The target is Protein yippee-like.

Target sequence: MPSCEPGPAPACLPAKTFRSYLPRCHRTYSCVHCRAHLAKHDELISKSFQGSHGRAYLFNSVVNVGCGPAEQRLLLTGLHSVADIFCESCKTTLGWKYEQAFETSQKYKEGKYIIEMSHMVKDNGWD

Starting binder: GLRVVVDKLDEEGNLHFYINGEKIIMSLKEFRKLFEFFRENMSEEELEELIRQAREKGVWIDLN

Modelled complex:
């Protein structure tokens, strides 16, 4: 389950709004396409993952993300049940969520989210 | 270059494939190391085709 508390929506009436916002004092990642907030850097578990087109980050929780149907997929690390994830605001593909890992050594991934680096940008809090 | 063709995933969980026409059979665990070599030595287009072929045979070799 995601545990990230979303920030409040802006007080004014912006032309584009999102369901959730992350705290401005945190280092965050946003959707490269629509700039919806996706994840806090503090929720990052690992930078050592790979997706179809390059490096991917494993996060404990994310916001503004929709999930597709879970499907069993045989990975090189064994059988998993995963769901593709997409930006809820602009519907661009982001990565996947590990719903279940059938090998004991892989269970640390369950409930966690992969976002490919090509789909996100650093947003708030980076210096 | 390296021409890799994925043949099948057998009932014992071994991947059958060809490298430049020579047939190779290995476990997915062993293939992980070979795939890292492919990532380093194949063009992006060749790698995408290999990934596509593997998915057709039921294996997501690009996800970990």
């Amino acid at each position: 389950m995601p545990s990230c508390e979303p920030g409040p929506a802006p007080a004014c009436l912006p032309a584009k709004t999102f369901r959730s916002y992350l705290p401005r004092c945190h280092r965050t990642y946003s959707c490269v396409h629509c700039r919806a907030h996706l994840a806090k850097h503090d929720e990052l578990i690992s930078k050592s993952f790979q997706g179809s087109h390059g490096r991917a980050y494993l996060f404990n929780s994310v916001v503004n993300v929709g999930c597709g149907p879970a499907e069993q997929r045989l990975l090189l690390t064994g059988l998993h049940s995963v769901a593709d994830i997409f930006c809820e605001s602009c519907k661009t593909t982001l990565g996947w969520k590990y719903e279940q890992a059938f090998e004991t050594s892989q269970k640390y991934k369950e409930g966690k989210y992969i976002i490919e680096m090509s789909h996100m940008v650093k947003d708030n809090g980076w210096d | 270059g390296l021409r890799v063709v994925v043949d099948k995933l057998d009932e014992e969980g071994n991947l059958h494939f060809y490298i430049n026409g020579e047939k190779i059979i290995m476990s997915l665990k062993e293939f992980r190391k070979l795939f890292e070599f492919f990532r380093e030595n194949m063009s992006e287009e060749e790698l995408e085709e290999l990934i596509r072929q593997a998915r057709e045979k039921g294996v997501w070799i690009d996800l970990n």

All structures and effects described here are computed predictions, untested by experiment.

## Variant 1: Alanine at 63

Changing L to A at position 63 of the binder leaves computed binding about the same. In the binder's C-terminal loop, leucine rests against the target's L75 and W96. With alanine, the binder shifts and this position meets target F49 instead. Hydrogen bonds to target Q50 and S52 disappear, while new contacts with Q50, G54 and L76 may compensate. The starting design stays.

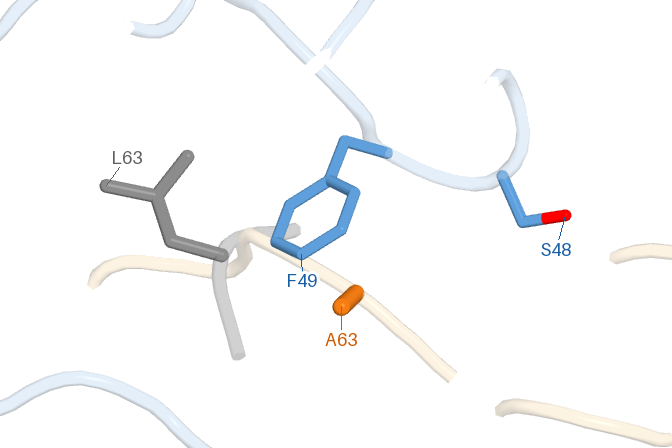
L to A at position 63 near target S48 and F49, with the old binder laid onto the new pose, the old side chain gray, the new one orange and target residues blue. Dashes in these pictures mark polar contacts in a single prediction; some don't hold up in repeat predictions, and the text doesn't count them.

## Variant 2: Positions 60, 62 and 64

With W to D at position 60, D to Y at 62 and N to P at 64, computed binding goes down sharply. Originally, W60 lies against target R73 and L75, D62 hydrogen-bonds to target S52, and N64 to target Q50, T77 and K109. The variant cannot be placed reliably, so the cause is unclear, though swapping a large ring for a charge beside a leucine is plausibly costly.

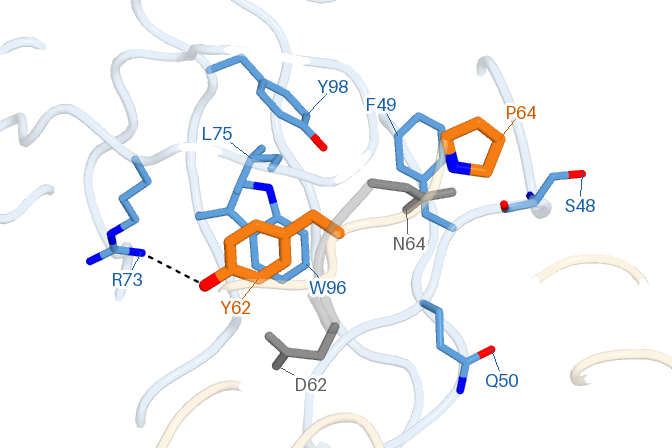
N to P at position 64 and D to Y at 62, with target residues including F49, Q50 and Y98.

## Variant 3: Positions 55, 60 and 63

Combining R to E at position 55, W to Y at 60 and L to A at 63 gives a better predicted binder. E55, in the second helix, keeps the hydrogen bond to target S52. Y60 preserves the packing on target R73 and L75 and the backbone hydrogen bond to L74, adding another to L76. A63 gives up leucine's packing and only grazes the target.

The binder shifts, bringing its I51 against target Q50. Binder D62 leaves target S52 and now hydrogen-bonds to Q50, T77 and Y98, with a salt bridge to K109. This seating may explain the gain, but no single mutation can take credit. All three carry forward in the best design so far.

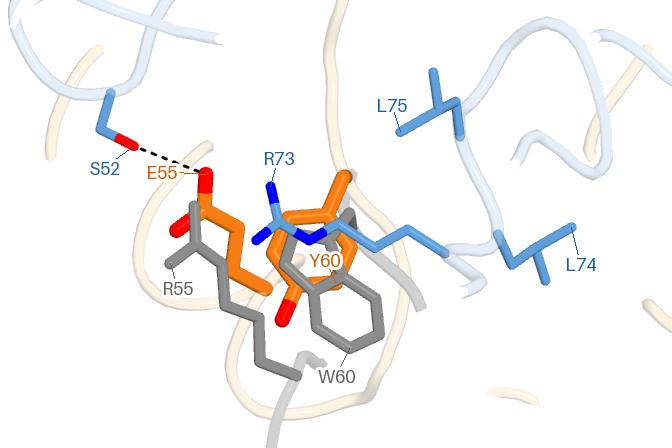
W to Y at position 60 and R to E at 55, with target S52, R73, L74 and L75.

## Variant 4: Phenylalanine at 24

Mutating I to F at position 24 is expected to leave affinity much as it is. Neither residue at this third-strand site touches the target consistently. Binder D62 picks up packing against target Y98 to no evident benefit, and the mutation is dropped.

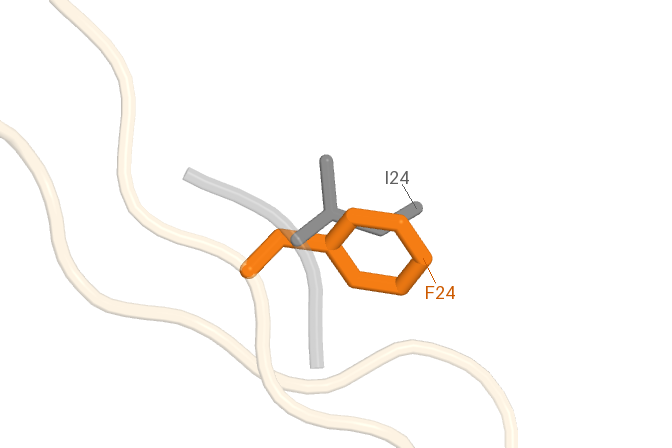
I to F at position 24, with no target residue close enough to draw.

## Variant 5: Positions 39, 60 and 62

R to M at position 39, Y to F at 60 and D to P at 62 make a far poorer predicted binder. No dependable complex emerges. Proline has neither the backbone NH nor the carboxylate of D62, so it would likely disrupt the bonds to target Q50, T77, Y98 and K109. Methionine also cannot reproduce R39's hydrogen bond to target Q50, and the effects cannot be separated.

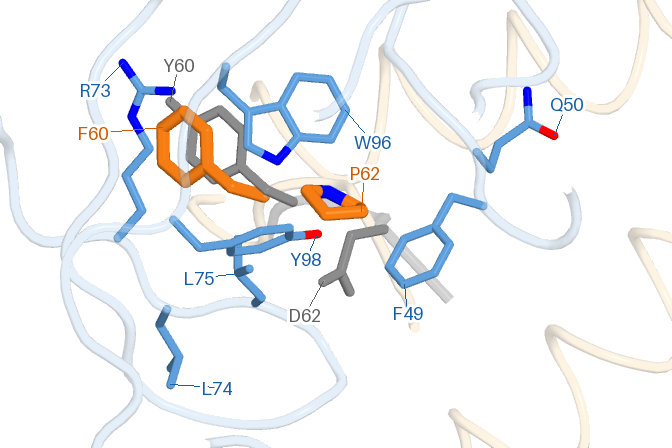
D to P at position 62 and Y to F at 60, with target residues including Q50, L75 and Y98.

## Variant 6: Tyrosine at 63

After A to Y at position 63, computed binding goes down. Like alanine, tyrosine only brushes target S48 and F49, and the neighbouring binder residue D62 loses its backbone hydrogen bond with target Q50. The bulky ring seems to disturb the loop while finding little to hold. Alanine stays.

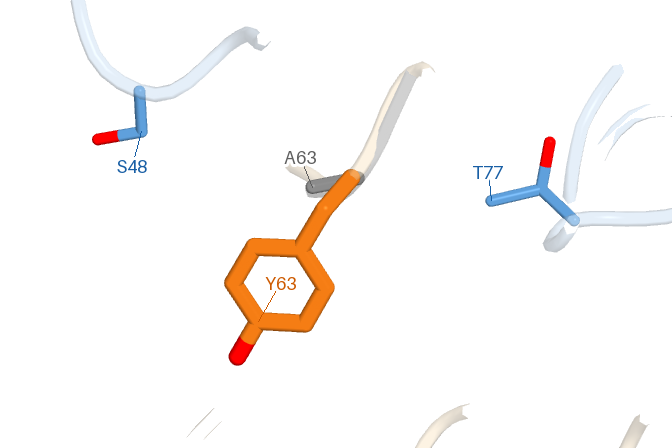
A to Y at position 63, with target S48 and T77.

## Variant 7: Proline at 64

N to P at position 64 is expected to enhance affinity greatly. Asparagine touches target S48, whereas proline fits against both S48 and F49 and hydrogen-bonds through its backbone to Q106. Binder A63 gains a backbone bond to target K109, although binder V59 leaves target L76.

Proline's nonpolar ring suits an aromatic neighbour, and its rigidity may hold the chain end in position. This becomes the best design so far. The same mutation appears in variant 2, which suggests that the loss there comes from its companions or the different context.

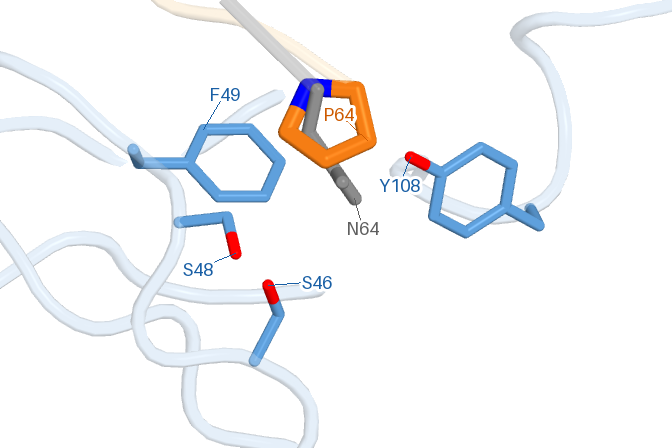
N to P at position 64, with target S46, S48, F49 and Y108.

## Variant 8: Positions 39, 48 and 64

Together, R to M at position 39, E to R at 48 and P to Q at 64 give a poorer predicted binder. M39 loses arginine's hydrogen bonds to target S48 and Q50, and binder R48 loses glutamate's packing on target H53. Q64 still meets target F49, but its backbone bonds to Y108 instead of Q106. Any of these could contribute, and none is kept.

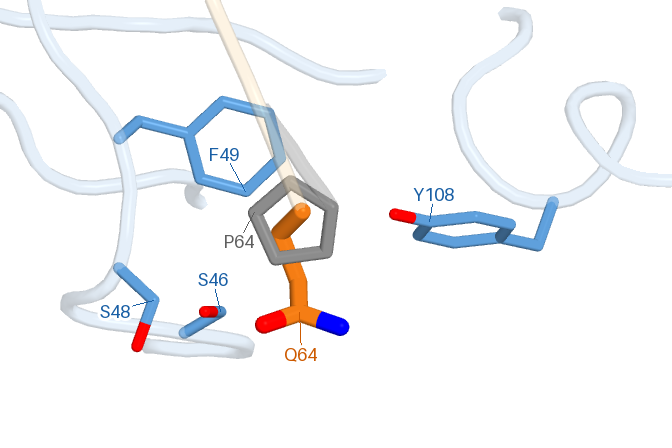
P to Q at position 64, with target S46, S48, F49 and Y108.

## Variant 9: Positions 39, 63 and 64

R to K at position 39, A to L at 63 and P to N at 64 are expected to reduce affinity severely. The binder's placement becomes too uncertain to read new contacts. Undoing the helpful proline is a likely cause, perhaps compounded by extra bulk at 63 or by lysine failing to match arginine's hydrogen bonds.

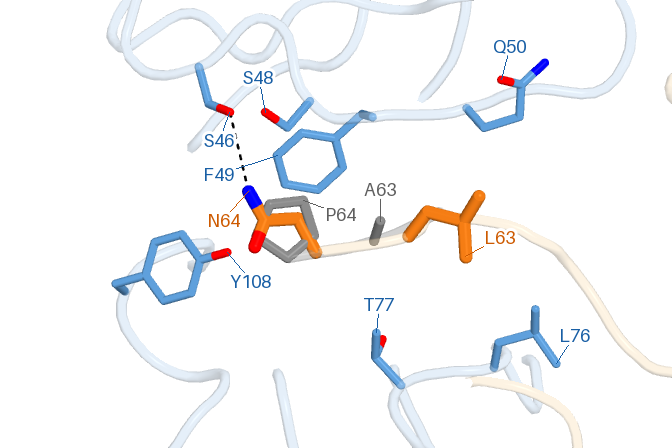
P to N at position 64 and A to L at 63, with target residues including S48, F49 and T77.

## Variant 10: Positions 48, 62 and 63

With E to T at position 48, D to F at 62 and A to I at 63, computed binding goes down steeply. F62 merely skims target L76, losing aspartate's whole polar network. The binder shifts, and I63 meets target L76 and W96 in place of K109, while T48 still touches target H53. The new contacts apparently cannot repay the lost hydrogen bonds and salt bridge.

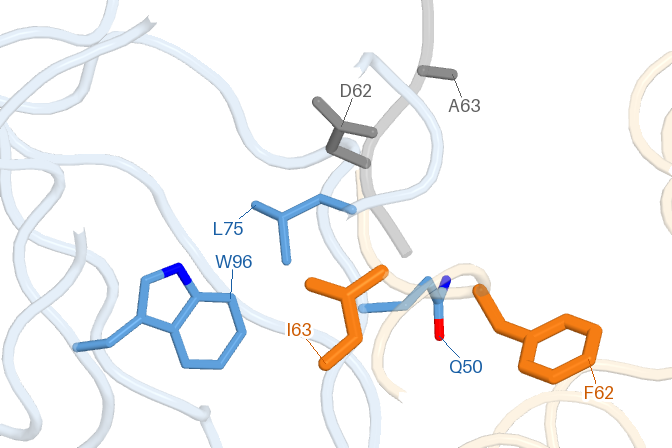
D to F at position 62 and A to I at 63 near target Q50, L75 and W96, with the old binder laid onto the new pose.

## Variant 11: Positions 31, 39 and 60

The variant with F to V at position 31, R to H at 39 and Y to M at 60 is a poorer predicted binder. Much survives: V31 touches target L76, H39 hydrogen-bonds to target Q50 and now R55, and M60 keeps the backbone pairing. However, M60 trades target R73 for W96, and binder F35 loses target L76. Thinner aromatic packing may be responsible.

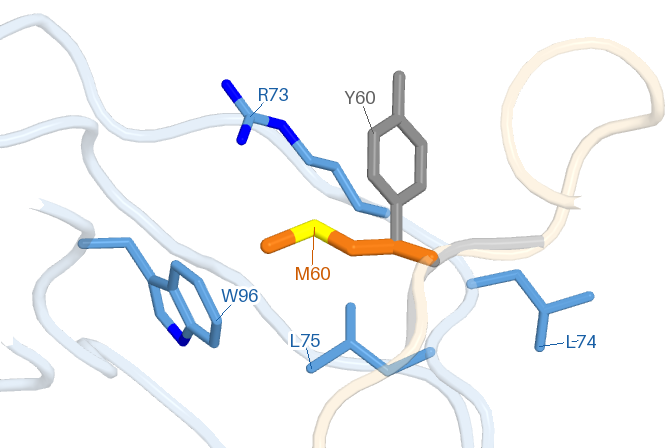
Y to M at position 60, with target R73, L74, L75 and W96.

## Variant 12: Positions 55, 63 and 64

E to A at position 55, A to L at 63 and P to N at 64 yield a much poorer predicted binder. There is no trustworthy bound structure, but alanine's side chain cannot replace E55's hydrogen bond to target S52. The two loop mutations are shared with variant 9, making that pair the main suspect.

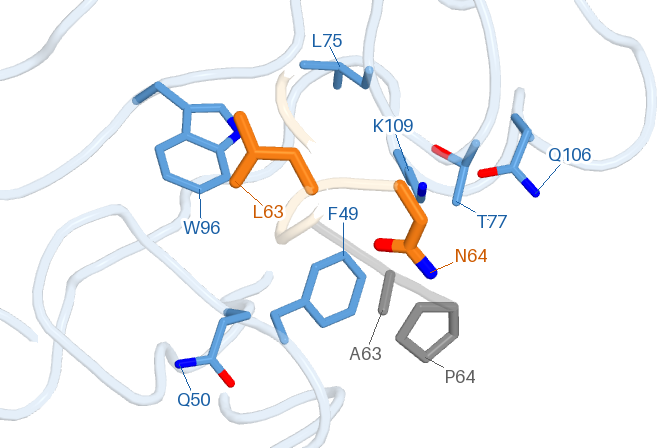
P to N at position 64 and A to L at 63, laid onto the earlier design's pose, with target residues including F49, Q106 and K109.

## Variant 13: Position 24 revisited

I to F at position 24, now alongside P64, leaves computed binding essentially level. The site still makes no lasting contact with the target, so isoleucine stays.

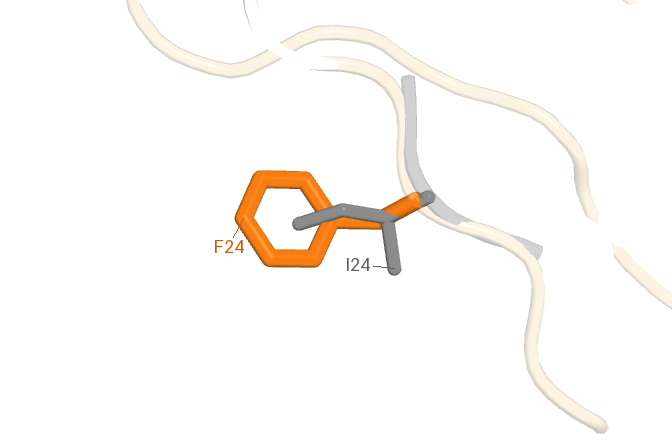
I to F at position 24, with no target residue near enough to show.

## Variant 14: Threonine at 7

D to T at position 7 gives a comparable predicted binder. Neither residue engages the target from the first strand, which probably explains why losing the charge matters little. The mutation is not kept.

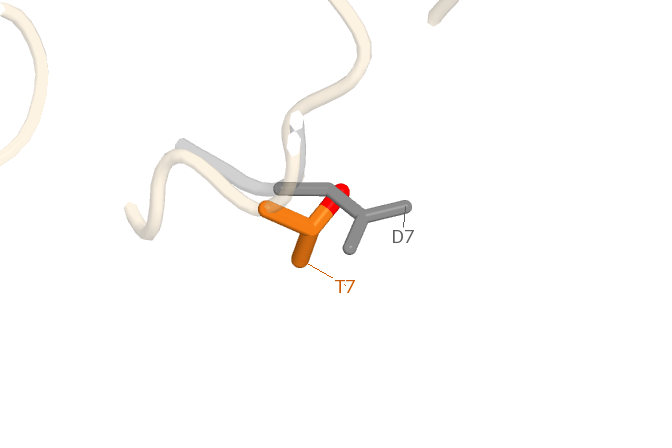
D to T at position 7, with no target residue in drawing range.

## Variant 15: Threonine at 25

With I to T at position 25, expected affinity holds steady. The smaller, more polar side chain sits in the third strand and, like isoleucine, has no regular partner on the target. Variant 7 remains the best design so far.

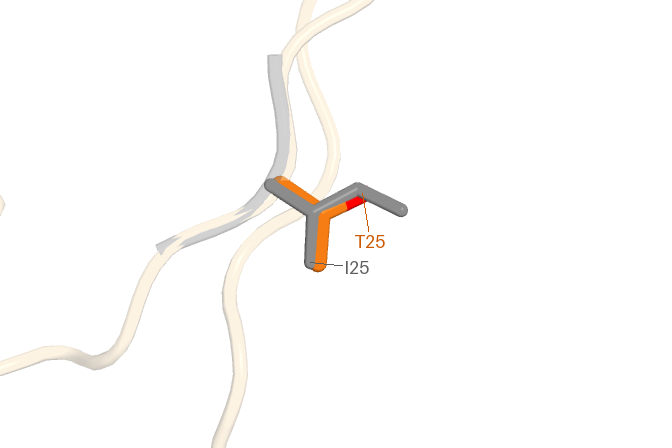
I to T at position 25, with no target residue close enough to appear.

## Variant 16: Positions 5, 13 and 54

With V to K at position 5, G to I at 13 and A to L at 54, computed binding goes up. None of the old residues contacts the target steadily, and of the new ones only I13, in the second strand, grazes target L74. Binder R39 gains packing on target R55 and loses its bond to S48. These contacts do not explain the gain. All three mutations carry forward.

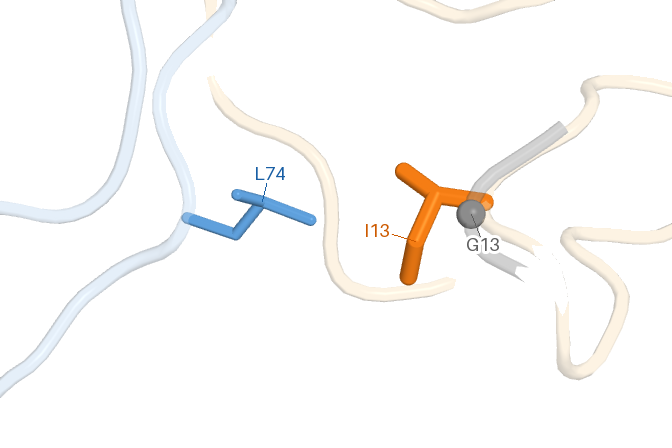
G to I at position 13, with target L74.

## Variant 17: Glutamine at 48

E to Q at position 48 is expected to reduce affinity. In the best design so far, this second-helix glutamate lies against target H53 and hydrogen-bonds to it. Glutamine makes only glancing contact with target H53 and G54. Since the two are similar in size, the charged carboxylate is probably the better partner for histidine, and E48 stays.

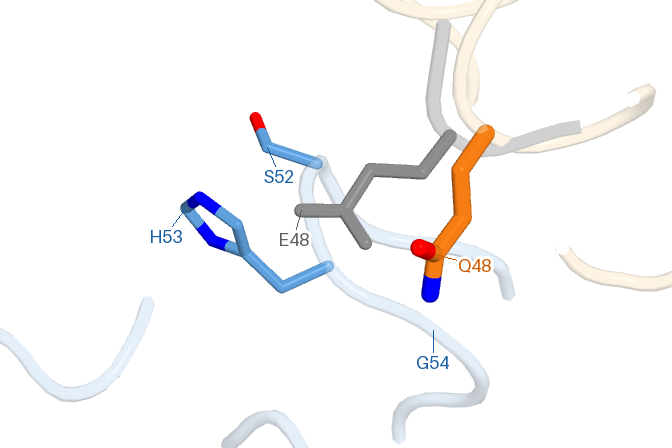
E to Q at position 48, with target S52, H53 and G54.

## What the predictions favor

The best design overall is variant 16, a far better predicted binder than the start. Its new residues are K5, I13, L54, E55, Y60, A63 and P64.

Final binder: GLRVKVDKLDEEINLHFYINGEKIIMSLKEFRKLFEFFRENMSEEELEELIRQLEEKGVYIDAP

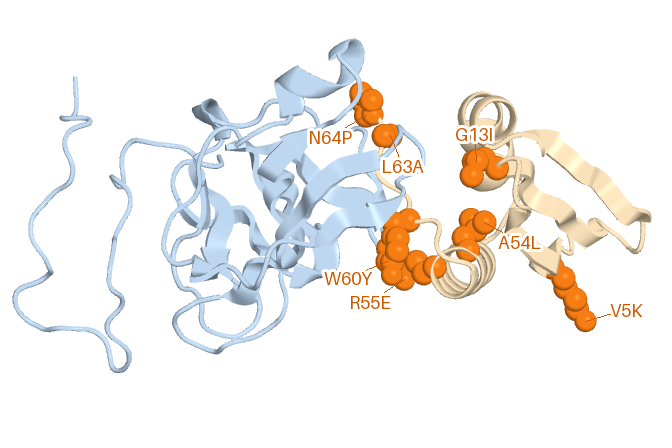
The final complex, with the target pale blue, the binder pale orange and side chains that differ from the start as orange spheres.

The predictions favor a binder whose C-terminal loop carries much of the interface. That means tyrosine at 60, pairing its backbone with target L74 and L76, and aspartate at 62 for target T77, Y98 and K109. A small residue suits 63, and proline at 64, against target S48 and F49, brings the clearest gain from a single mutation.

The helices support this loop. Hydrophobic binder residues L28, F31 and F35 cover target L76, R39 hydrogen-bonds to target Q50, and glutamates at 48 and 55 reach target H53 and S52.

The predictions argue against a bulky ring at 63, losing proline at 64 or neutralizing E48. Replacing D62 or removing the aromatic ring at 60 also looks costly, though that evidence comes only from combined mutations.